# Side-chain replacements in a minibinder against an Actinomycetes antibiotic biosynthesis monooxygenase

Target monooxygenase: MSSIQRPVVRMWHGSVPVDQAEPFHRHLLANAIAEMRSIEGFLDATVLHRPEGDRVRITLLTTWAGSEAVRRYAGNDTDAARDYPGDDHFGLVPDPHVTHFELAYRLTEQTFPATSK

Starting 73-residue minibinder: MTEKERRYRELKRRLERLQKQDQKDWKEFREYAAENVDDEKEAERLIKEYMRETKDTQEEILEIKRELRELEQ

This is the structural model for those sequences.
Amino acid sequence: MSSIQRPVVRMWHGSVPVDQAEPFHRHLLANAIAEMRSIEGFLDATVLHRPEGDRVRITLLTTWAGSEAVRRYAGNDTDAARDYPGDDHFGLVPDPHVTHFELAYRLTEQTFPATSK
Amino acid sequence: MTEKERRYRELKRRLERLQKQDQKDWKEFREYAAENVDDEKEAERLIKEYMRETKDTQEEILEIKRELRELEQ
């Protein structure tokens, strides 16, 4: 019965200086998200930016098939954020806590094309 | 002061030195690239090379952070 668990959403926050937001975004995609895509049970990721004065708050929402998938990525201490080489280049200040949610409902009406350079 | 407390302070100081130098080096590298490279593909290649060349230092930073967390338990 544990194999019928609802998907889990993992929410991480951090901030970087405004001038580092785009370089850090690319770093996040190339490292953390690239690794997550290789892990069985990873479903999707959403990266949000919120300007807050001279910094940008970054929220990473990731969706996983269940708790076992999260443990494959995060290990046994799932509340601890994962660190990546190069995070400090960008002046990252990560929140010390990661939170998890049961995915109760999601509706997607249209796929919007990503903006790229 | 205990040995645990002494080690913790030593690691914190080393971490702060490494982070400060790393951010300074990154800023100088970005300024150099902006002033001297006008081709966007070449600038991107240089950034990728920079990340590769600094990998060992970044892994040392991560190891110090892990050890600090263990000492806080």
């Amino acid at each position: 019965m544990s194999s019928i668990q609802r998907p889990v959403v993992r929410m991480w926050h951090g901030s970087v200086p405004v001038d580092q937001a785009e370089p850090f975004h690319r770093h996040l995609l190339a490292n953390a998200i690239a690794e997550m895509r290789s892990i069985e049970g990873f479903l999707d990721a959403t990266v949000l930016h919120r300007p807050e004065g001279d910094r940008v708050r970054i929220t990473l929402l990731t969706t996983w098939a269940g708790s076992e998938a999260v443990r494959r990525y995060a290990g046994n201490d799932t509340d601890a954020a994962r660190d990546y080489p190069g995070d400090d280049h960008f002046g990252l200040v990560p929140d010390p806590h990661v939170t998890h949610f049961e995915l109760a409902y999601r509706l997607t009406e249209q796929t919007f094309p990503a903006t790229s350079k | 002061m205990t040995e645990k407390e002494r080690r913790y302070r030593e690691l914190k100081r080393r971490l702060e030195r490494l982070q400060k130098q790393d951010q300074k080096d990154w800023k100088e590298f970005r300024e150099y690239a902006a002033e001297n490279v006008d081709d966007e593909k070449e600038a991107e290649r240089l950034i990728k090379e920079y990340m590769r060349e600094t990998k060992d230092t970044q892994e040392e930073i991560l190891e110090i952070k892990r050890e600090l967390r263990e000492l806080e338990q």

The target site centred on a loop (Ala80, Ala81 and Asp83 to Gly86) and the helical stretch after it (Asp87, Asp88, His89 and Phe90), bordered by Pro17, Asp19, Gln20, Gly91 and Pro96. It offered acidic side chains, rings to pack against and backbone groups for hydrogen bonding.

All structures and outcomes here were computed, and none was measured. Each trial modified the working design, meaning the best one up to that point. The starting design could not be placed reliably on the target.

## Trial 1: Q23M

Q23M greatly improved the modelled interface and gave the new working design. The binder now took a defined position, with its Met23, on helix 1, against target His89. Exchanging a polar amide for a flexible, nonpolar side chain probably gave the histidine ring a better packing partner.

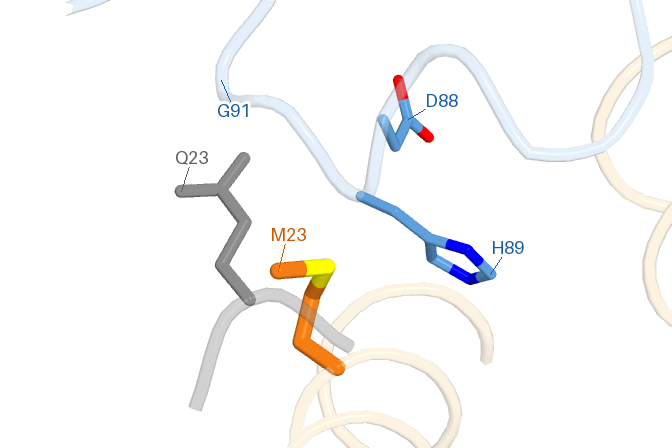
Q23M near target Asp88, His89 and Gly91, with the old side chain gray, the new one orange and target residues blue. Dashes in these pictures mark polar contacts in a single prediction; the text goes by what most predictions agree on, which may be fewer bonds.

## Trial 2: L62M

L62M was predicted to destabilize the complex severely. Leu62, on binder helix 2, had rested on target Asp83, Tyr84 and Pro85, whereas methionine left the binding mode uncertain. Both residues are hydrophobic, so leucine's branched shape may have mattered.

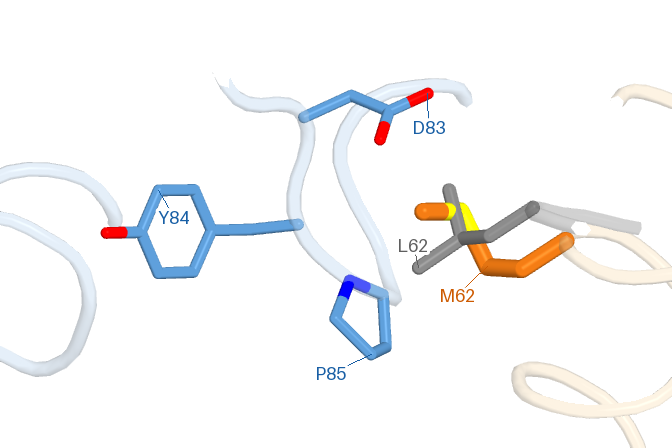
L62M beside target Asp83, Tyr84 and Pro85.

## Trial 3: W26Q

With W26Q, the modelled interaction became much weaker. Trp26 on binder helix 1 had leaned against target His89, and the variant had no dependable placement. A small amide presumably could not replace the broad indole surface.

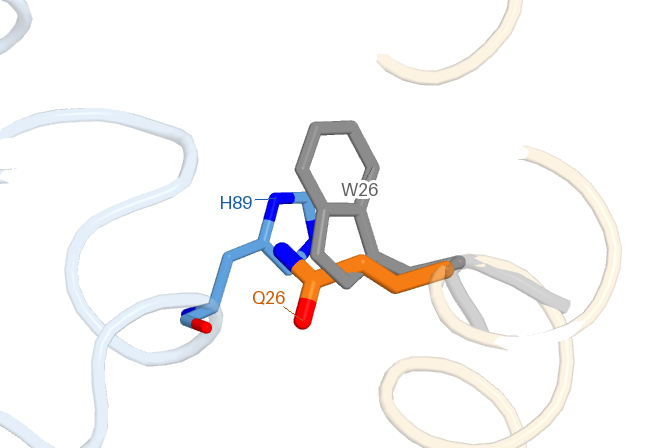
W26Q overlaid on the earlier design's pose, with target His89.

## Trial 4: Y32W+M51E+I61M

Y32W+M51E+I61M was predicted to stabilize the complex, and all three replacements entered the working design. Binder position 32 had no persistent target contact before or after, and position 61 still only grazed target Asp88. On helix 2, Glu51 gave up the packing of Met51 against target Pro85 and His89.

Elsewhere, binder Gln19 and Lys65 gained packing on target Asp88 and Asp83, respectively. Binder Asp22 formed a hydrogen bond to the backbone of target His89, while binder Met23 left that histidine. This redistribution may explain the gain, but no single replacement could be credited.

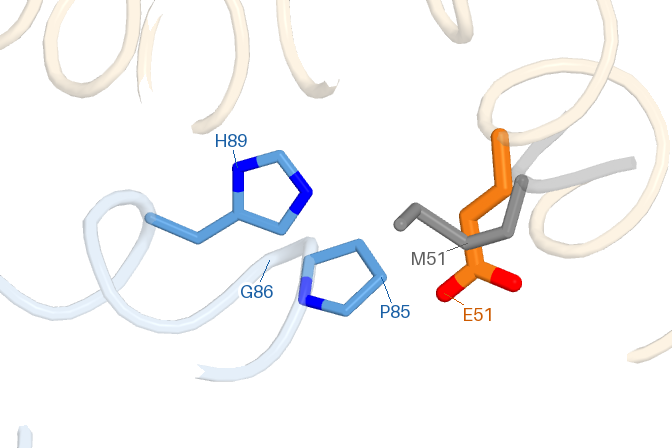
M51E with target Pro85, Gly86 and His89.

## Trial 5: L62F

The modelled interface deteriorated sharply with L62F. Phenylalanine still covered target Asp83, Tyr84 and Pro85. Binder Trp26 even gained contacts with target Gln20 and Phe90, as did binder Tyr50 with target His89. However, binder Lys65 lost its packing on target Asp83, and binder Gln73 its hydrogen bond to target Asp77. The larger ring may have changed how the helices sat.

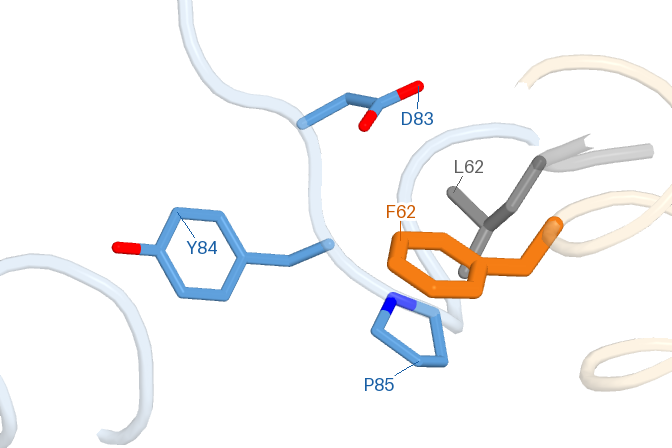
L62F next to target Asp83, Tyr84 and Pro85.

## Trial 6: L62A

L62A made the modelled interaction far weaker. Alanine kept none of leucine's packing on the target loop. Binder Gln58 also lost its hydrogen bond to the backbone of target Gly86, and binder Lys65 its packing on target Asp83, suggesting that leucine helped seat its helical neighbours.

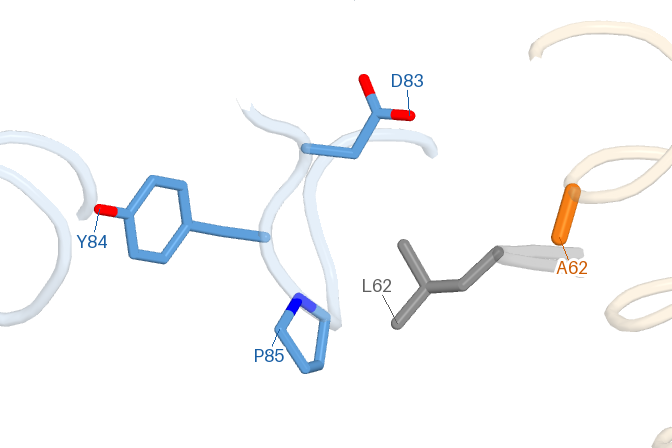
L62A with target Asp83, Tyr84 and Pro85.

## Trial 7: W26F+R69K+E72K

W26F+R69K+E72K was predicted to destabilize the complex. Arg69 on binder helix 2 had packed against target Ala81 and Pro96, hydrogen-bonded to the Pro96 backbone and formed a salt bridge with Asp83. Lysine kept only the salt bridge. Binder Phe26 touched target Phe90 as well as His89, and position 72 lost a marginal contact with target Pro96. Losing arginine's extra contacts was a plausible cause, though it was not isolated.

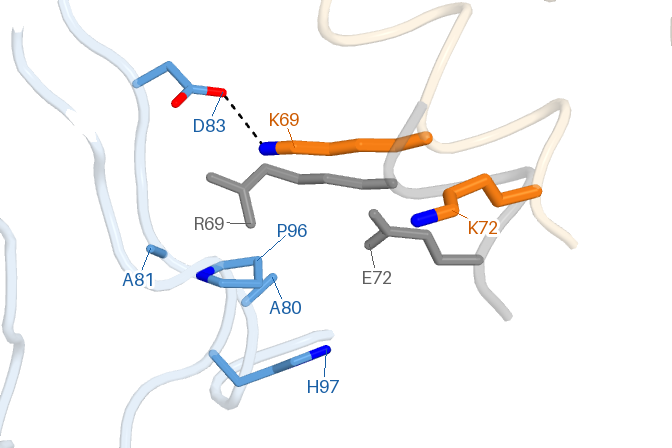
R69K+E72K near target Ala80, Ala81, Asp83, Pro96 and His97.

## Trial 8: R69F

R69F weakened the modelled interaction. The ring lay against target Asp77, Ala80, Pro96 and His97, but arginine's salt bridge and backbone hydrogen bond were gone, as was the bond from binder Gln73 to target Asp77. The new packing apparently compensated only in part.

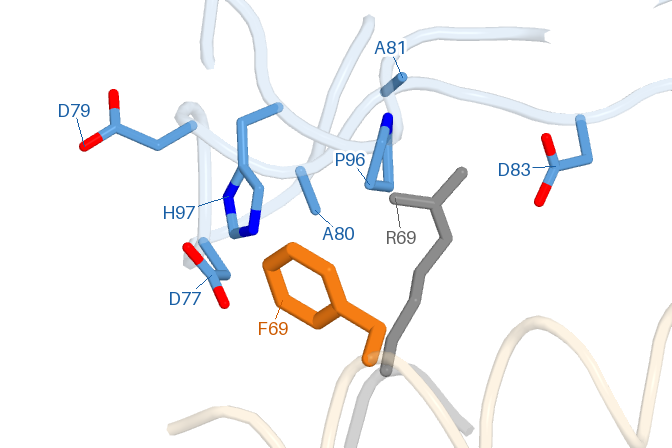
R69F among target Asp77, Asp79, Ala80, Ala81, Asp83, Pro96 and His97.

## Trial 9: R69L

After R69L, the modelled interface deteriorated badly, and the binder could no longer be positioned with confidence. Leucine lacks both arginine's charge, suited to target Asp83, and phenylalanine's broad face, which may explain the larger loss.

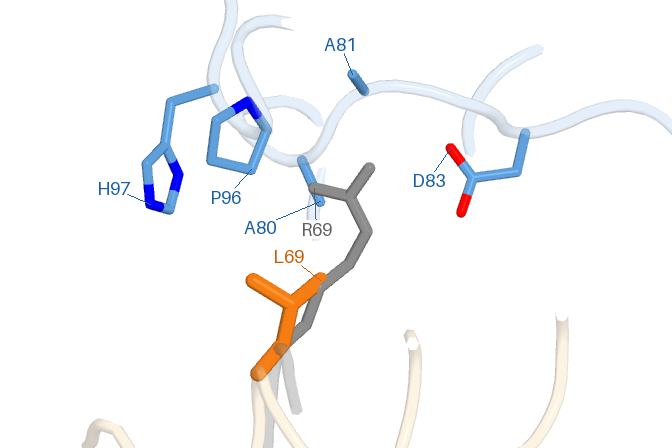
R69L beside target Ala80, Ala81, Asp83, Pro96 and His97.

## Trial 10: L62K

L62K was predicted to destabilize the complex greatly. Leucine's packing on the target loop gave way to an uncertain binding mode. Although target Asp83 lay nearby, a positive charge seemed no substitute for a compact nonpolar group against Tyr84 and Pro85.

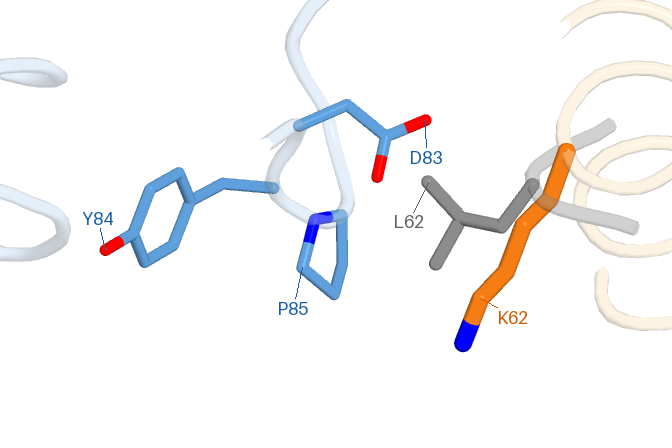
L62K near target Asp83, Tyr84 and Pro85.

## Trial 11: E72Q

E72Q left the modelled interface essentially unchanged and was not adopted. Binder Glu72 had only brushed target Pro96, and glutamine made no lasting contact, as might be expected at the rim of an interface.

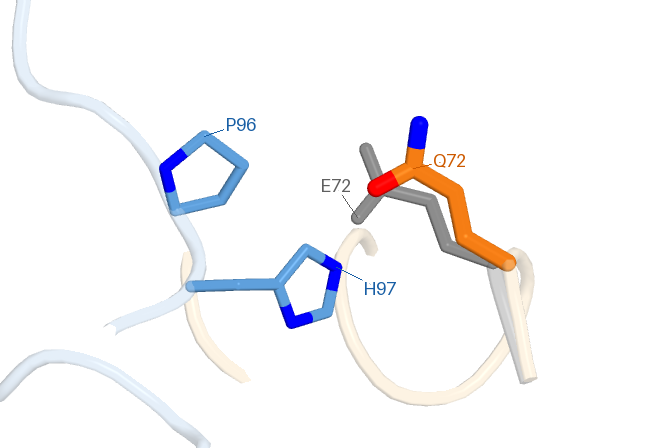
E72Q with target Pro96 and His97.

## Trial 12: Q19N+D22T+M23T

Q19N+D22T+M23T made the modelled interaction much weaker, leaving no reliable placement. Binder Gln19 had hydrogen-bonded to target Asp88, and binder Asp22 to both the backbone and side chain of target His89. Binder Met23 had rested on target Gly91. Shorter or β-branched side chains may have failed to reach these partners, but their effects could not be separated.

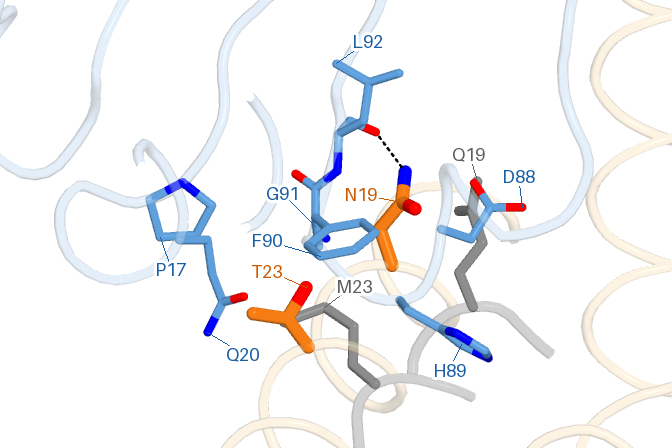
Q19N+M23T near target Pro17, Gln20, Asp88, His89, Phe90, Gly91 and Leu92.

## Trial 13: K65H

With K65H, the modelled interface deteriorated steeply. Binder Lys65 had lain along target Asp83 and formed a salt bridge with Asp88, while the variant found no settled orientation. Histidine, shorter and mostly neutral, was probably a poor match for this acidic patch.

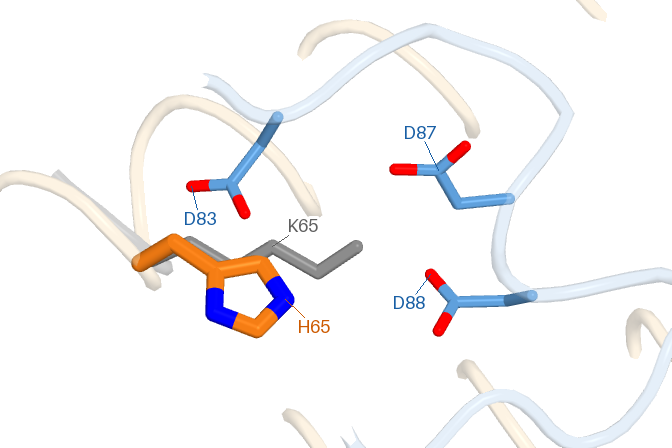
K65H overlaid on the earlier design's pose, with target Asp83, Asp87 and Asp88.

## Trial 14: M23Y

M23Y strengthened the modelled interaction and was carried into the working design. Where methionine had packed only against target Gly91, tyrosine spanned Gln20, His89, Phe90 and Gly91. Binder Lys27 also gained a salt bridge with target Asp19. The larger aromatic side chain appeared to bridge two segments of the target.

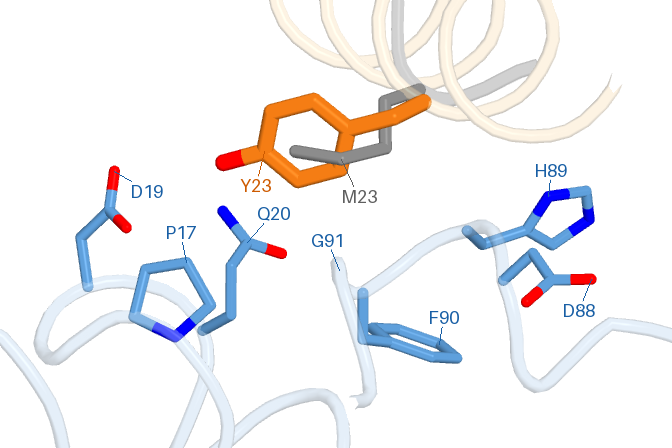
M23Y among target Pro17, Asp19, Gln20, Asp88, His89, Phe90 and Gly91.

## Trial 15: R69M

R69M was predicted to destabilize the complex severely. In the current working design, Arg69 bonded to the backbone of target Ala81 and paired with Asp83. Methionine held no stable contact, the binder shifted, and its Leu62 came off target Tyr84. Arginine's polar contacts thus seemed to help anchor helix 2.

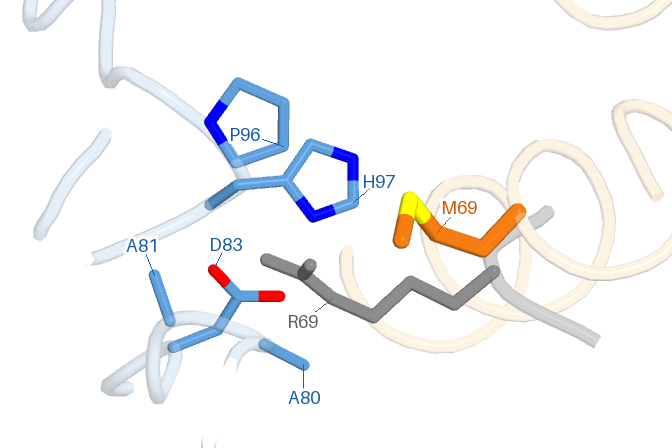
R69M with target Ala80, Ala81, Asp83, Pro96 and His97.

## Trial 16: Q19E+Q58E+L62A

The modelled interaction became far weaker with Q19E+Q58E+L62A, and no trustworthy arrangement emerged. Binder Gln19 and Gln58 had hydrogen-bonded to target Asp88 and the Gly86 backbone, respectively, and binder Leu62 had covered the loop. The acidic site may have repelled the glutamates, but L62A alone had already been very damaging.

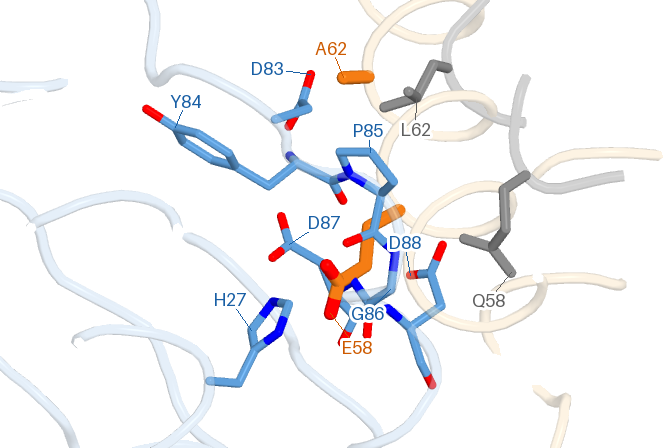
Q58E+L62A overlaid on the earlier design's pose, with target His27 and Asp83 to Asp88.

## Trial 17: Y23G

Y23G caused a large deterioration of the modelled interface. All of tyrosine's packing on target Gln20, His89, Phe90 and Gly91 disappeared, along with the salt bridge from binder Lys27 to target Asp19. Glycine has no side chain to offer and may also have loosened helix 1.

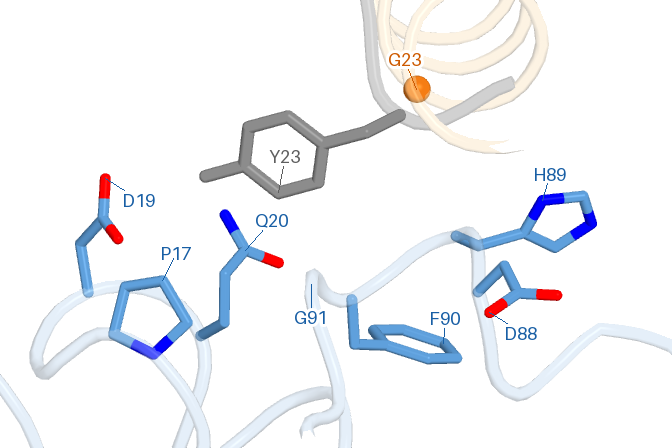
Y23G near target Pro17, Asp19, Gln20, Asp88, His89, Phe90 and Gly91.

## Trial 18: D22S

D22S greatly weakened the modelled interaction. Serine kept a hydrogen bond to the side chain of target His89 and touched Asp88, while binder Tyr23 reached target Pro17. The bond to the His89 backbone was lost, however, suggesting that aspartate's double hold mattered more than the added packing.

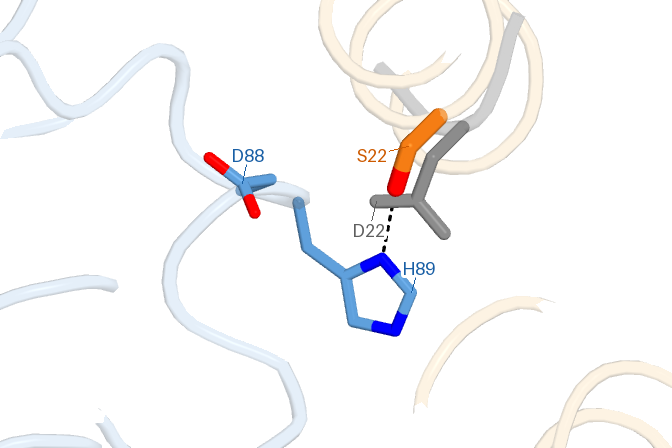
D22S beside target Asp88 and His89.

## Trial 19: E51Y

E51Y was predicted to destabilize the complex sharply. Binder Glu51 had no consistent target partner, whereas tyrosine packed against target His89. That added contact did not explain the loss.

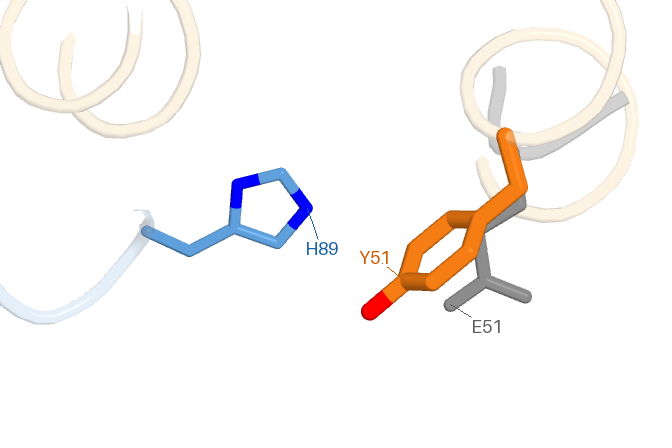
E51Y with target His89.

## The final design and what the target favors

The best design came from trial 14 and carried Q23Y+Y32W+M51E+I61M relative to the start. Its interface was confidently predicted and far better than that of the starting model.

Final sequence: MTEKERRYRELKRRLERLQKQDYKDWKEFREWAAENVDDEKEAERLIKEYERETKDTQEEMLEIKRELRELEQ

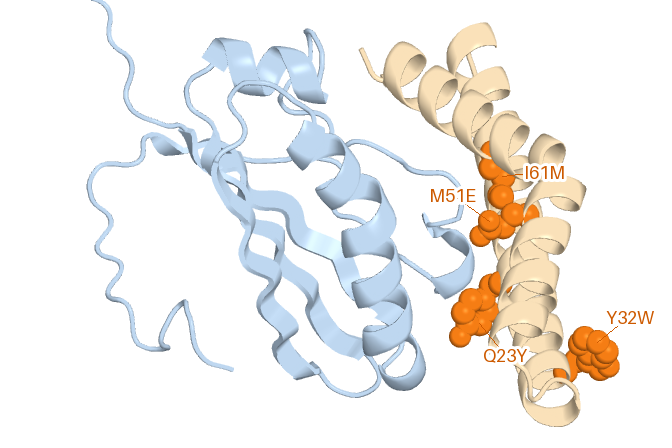
The final complex, with the target pale blue, the binder pale orange and side chains that differ from the start as orange spheres.

On binder helix 1, the predictions favored large aromatic side chains around target His89, namely Tyr23 and Trp26, together with Asp22 to bond to both its backbone and its ring. Binder Gln19 and Lys27 added polar contacts to target Asp88 and Asp19, although neither was tested alone.

On binder helix 2, they favored leucine at position 62 against target Asp83, Tyr84 and Pro85, where smaller, larger, unbranched and charged alternatives all fared much worse. Long, positive side chains suited the acidic residues, with binder Lys65 pairing with target Asp88 and binder Arg69 with target Asp83. Binder Gln58 supplied a hydrogen bond to the target Gly86 backbone.

The predictions argued against stripping bulk from binder positions 23 and 26, putting serine at 22, removing the charge at 65 or 69, or placing tyrosine at 51. Extra contacts alone were a poor guide, since several variants gained packing while their modelled interaction weakened.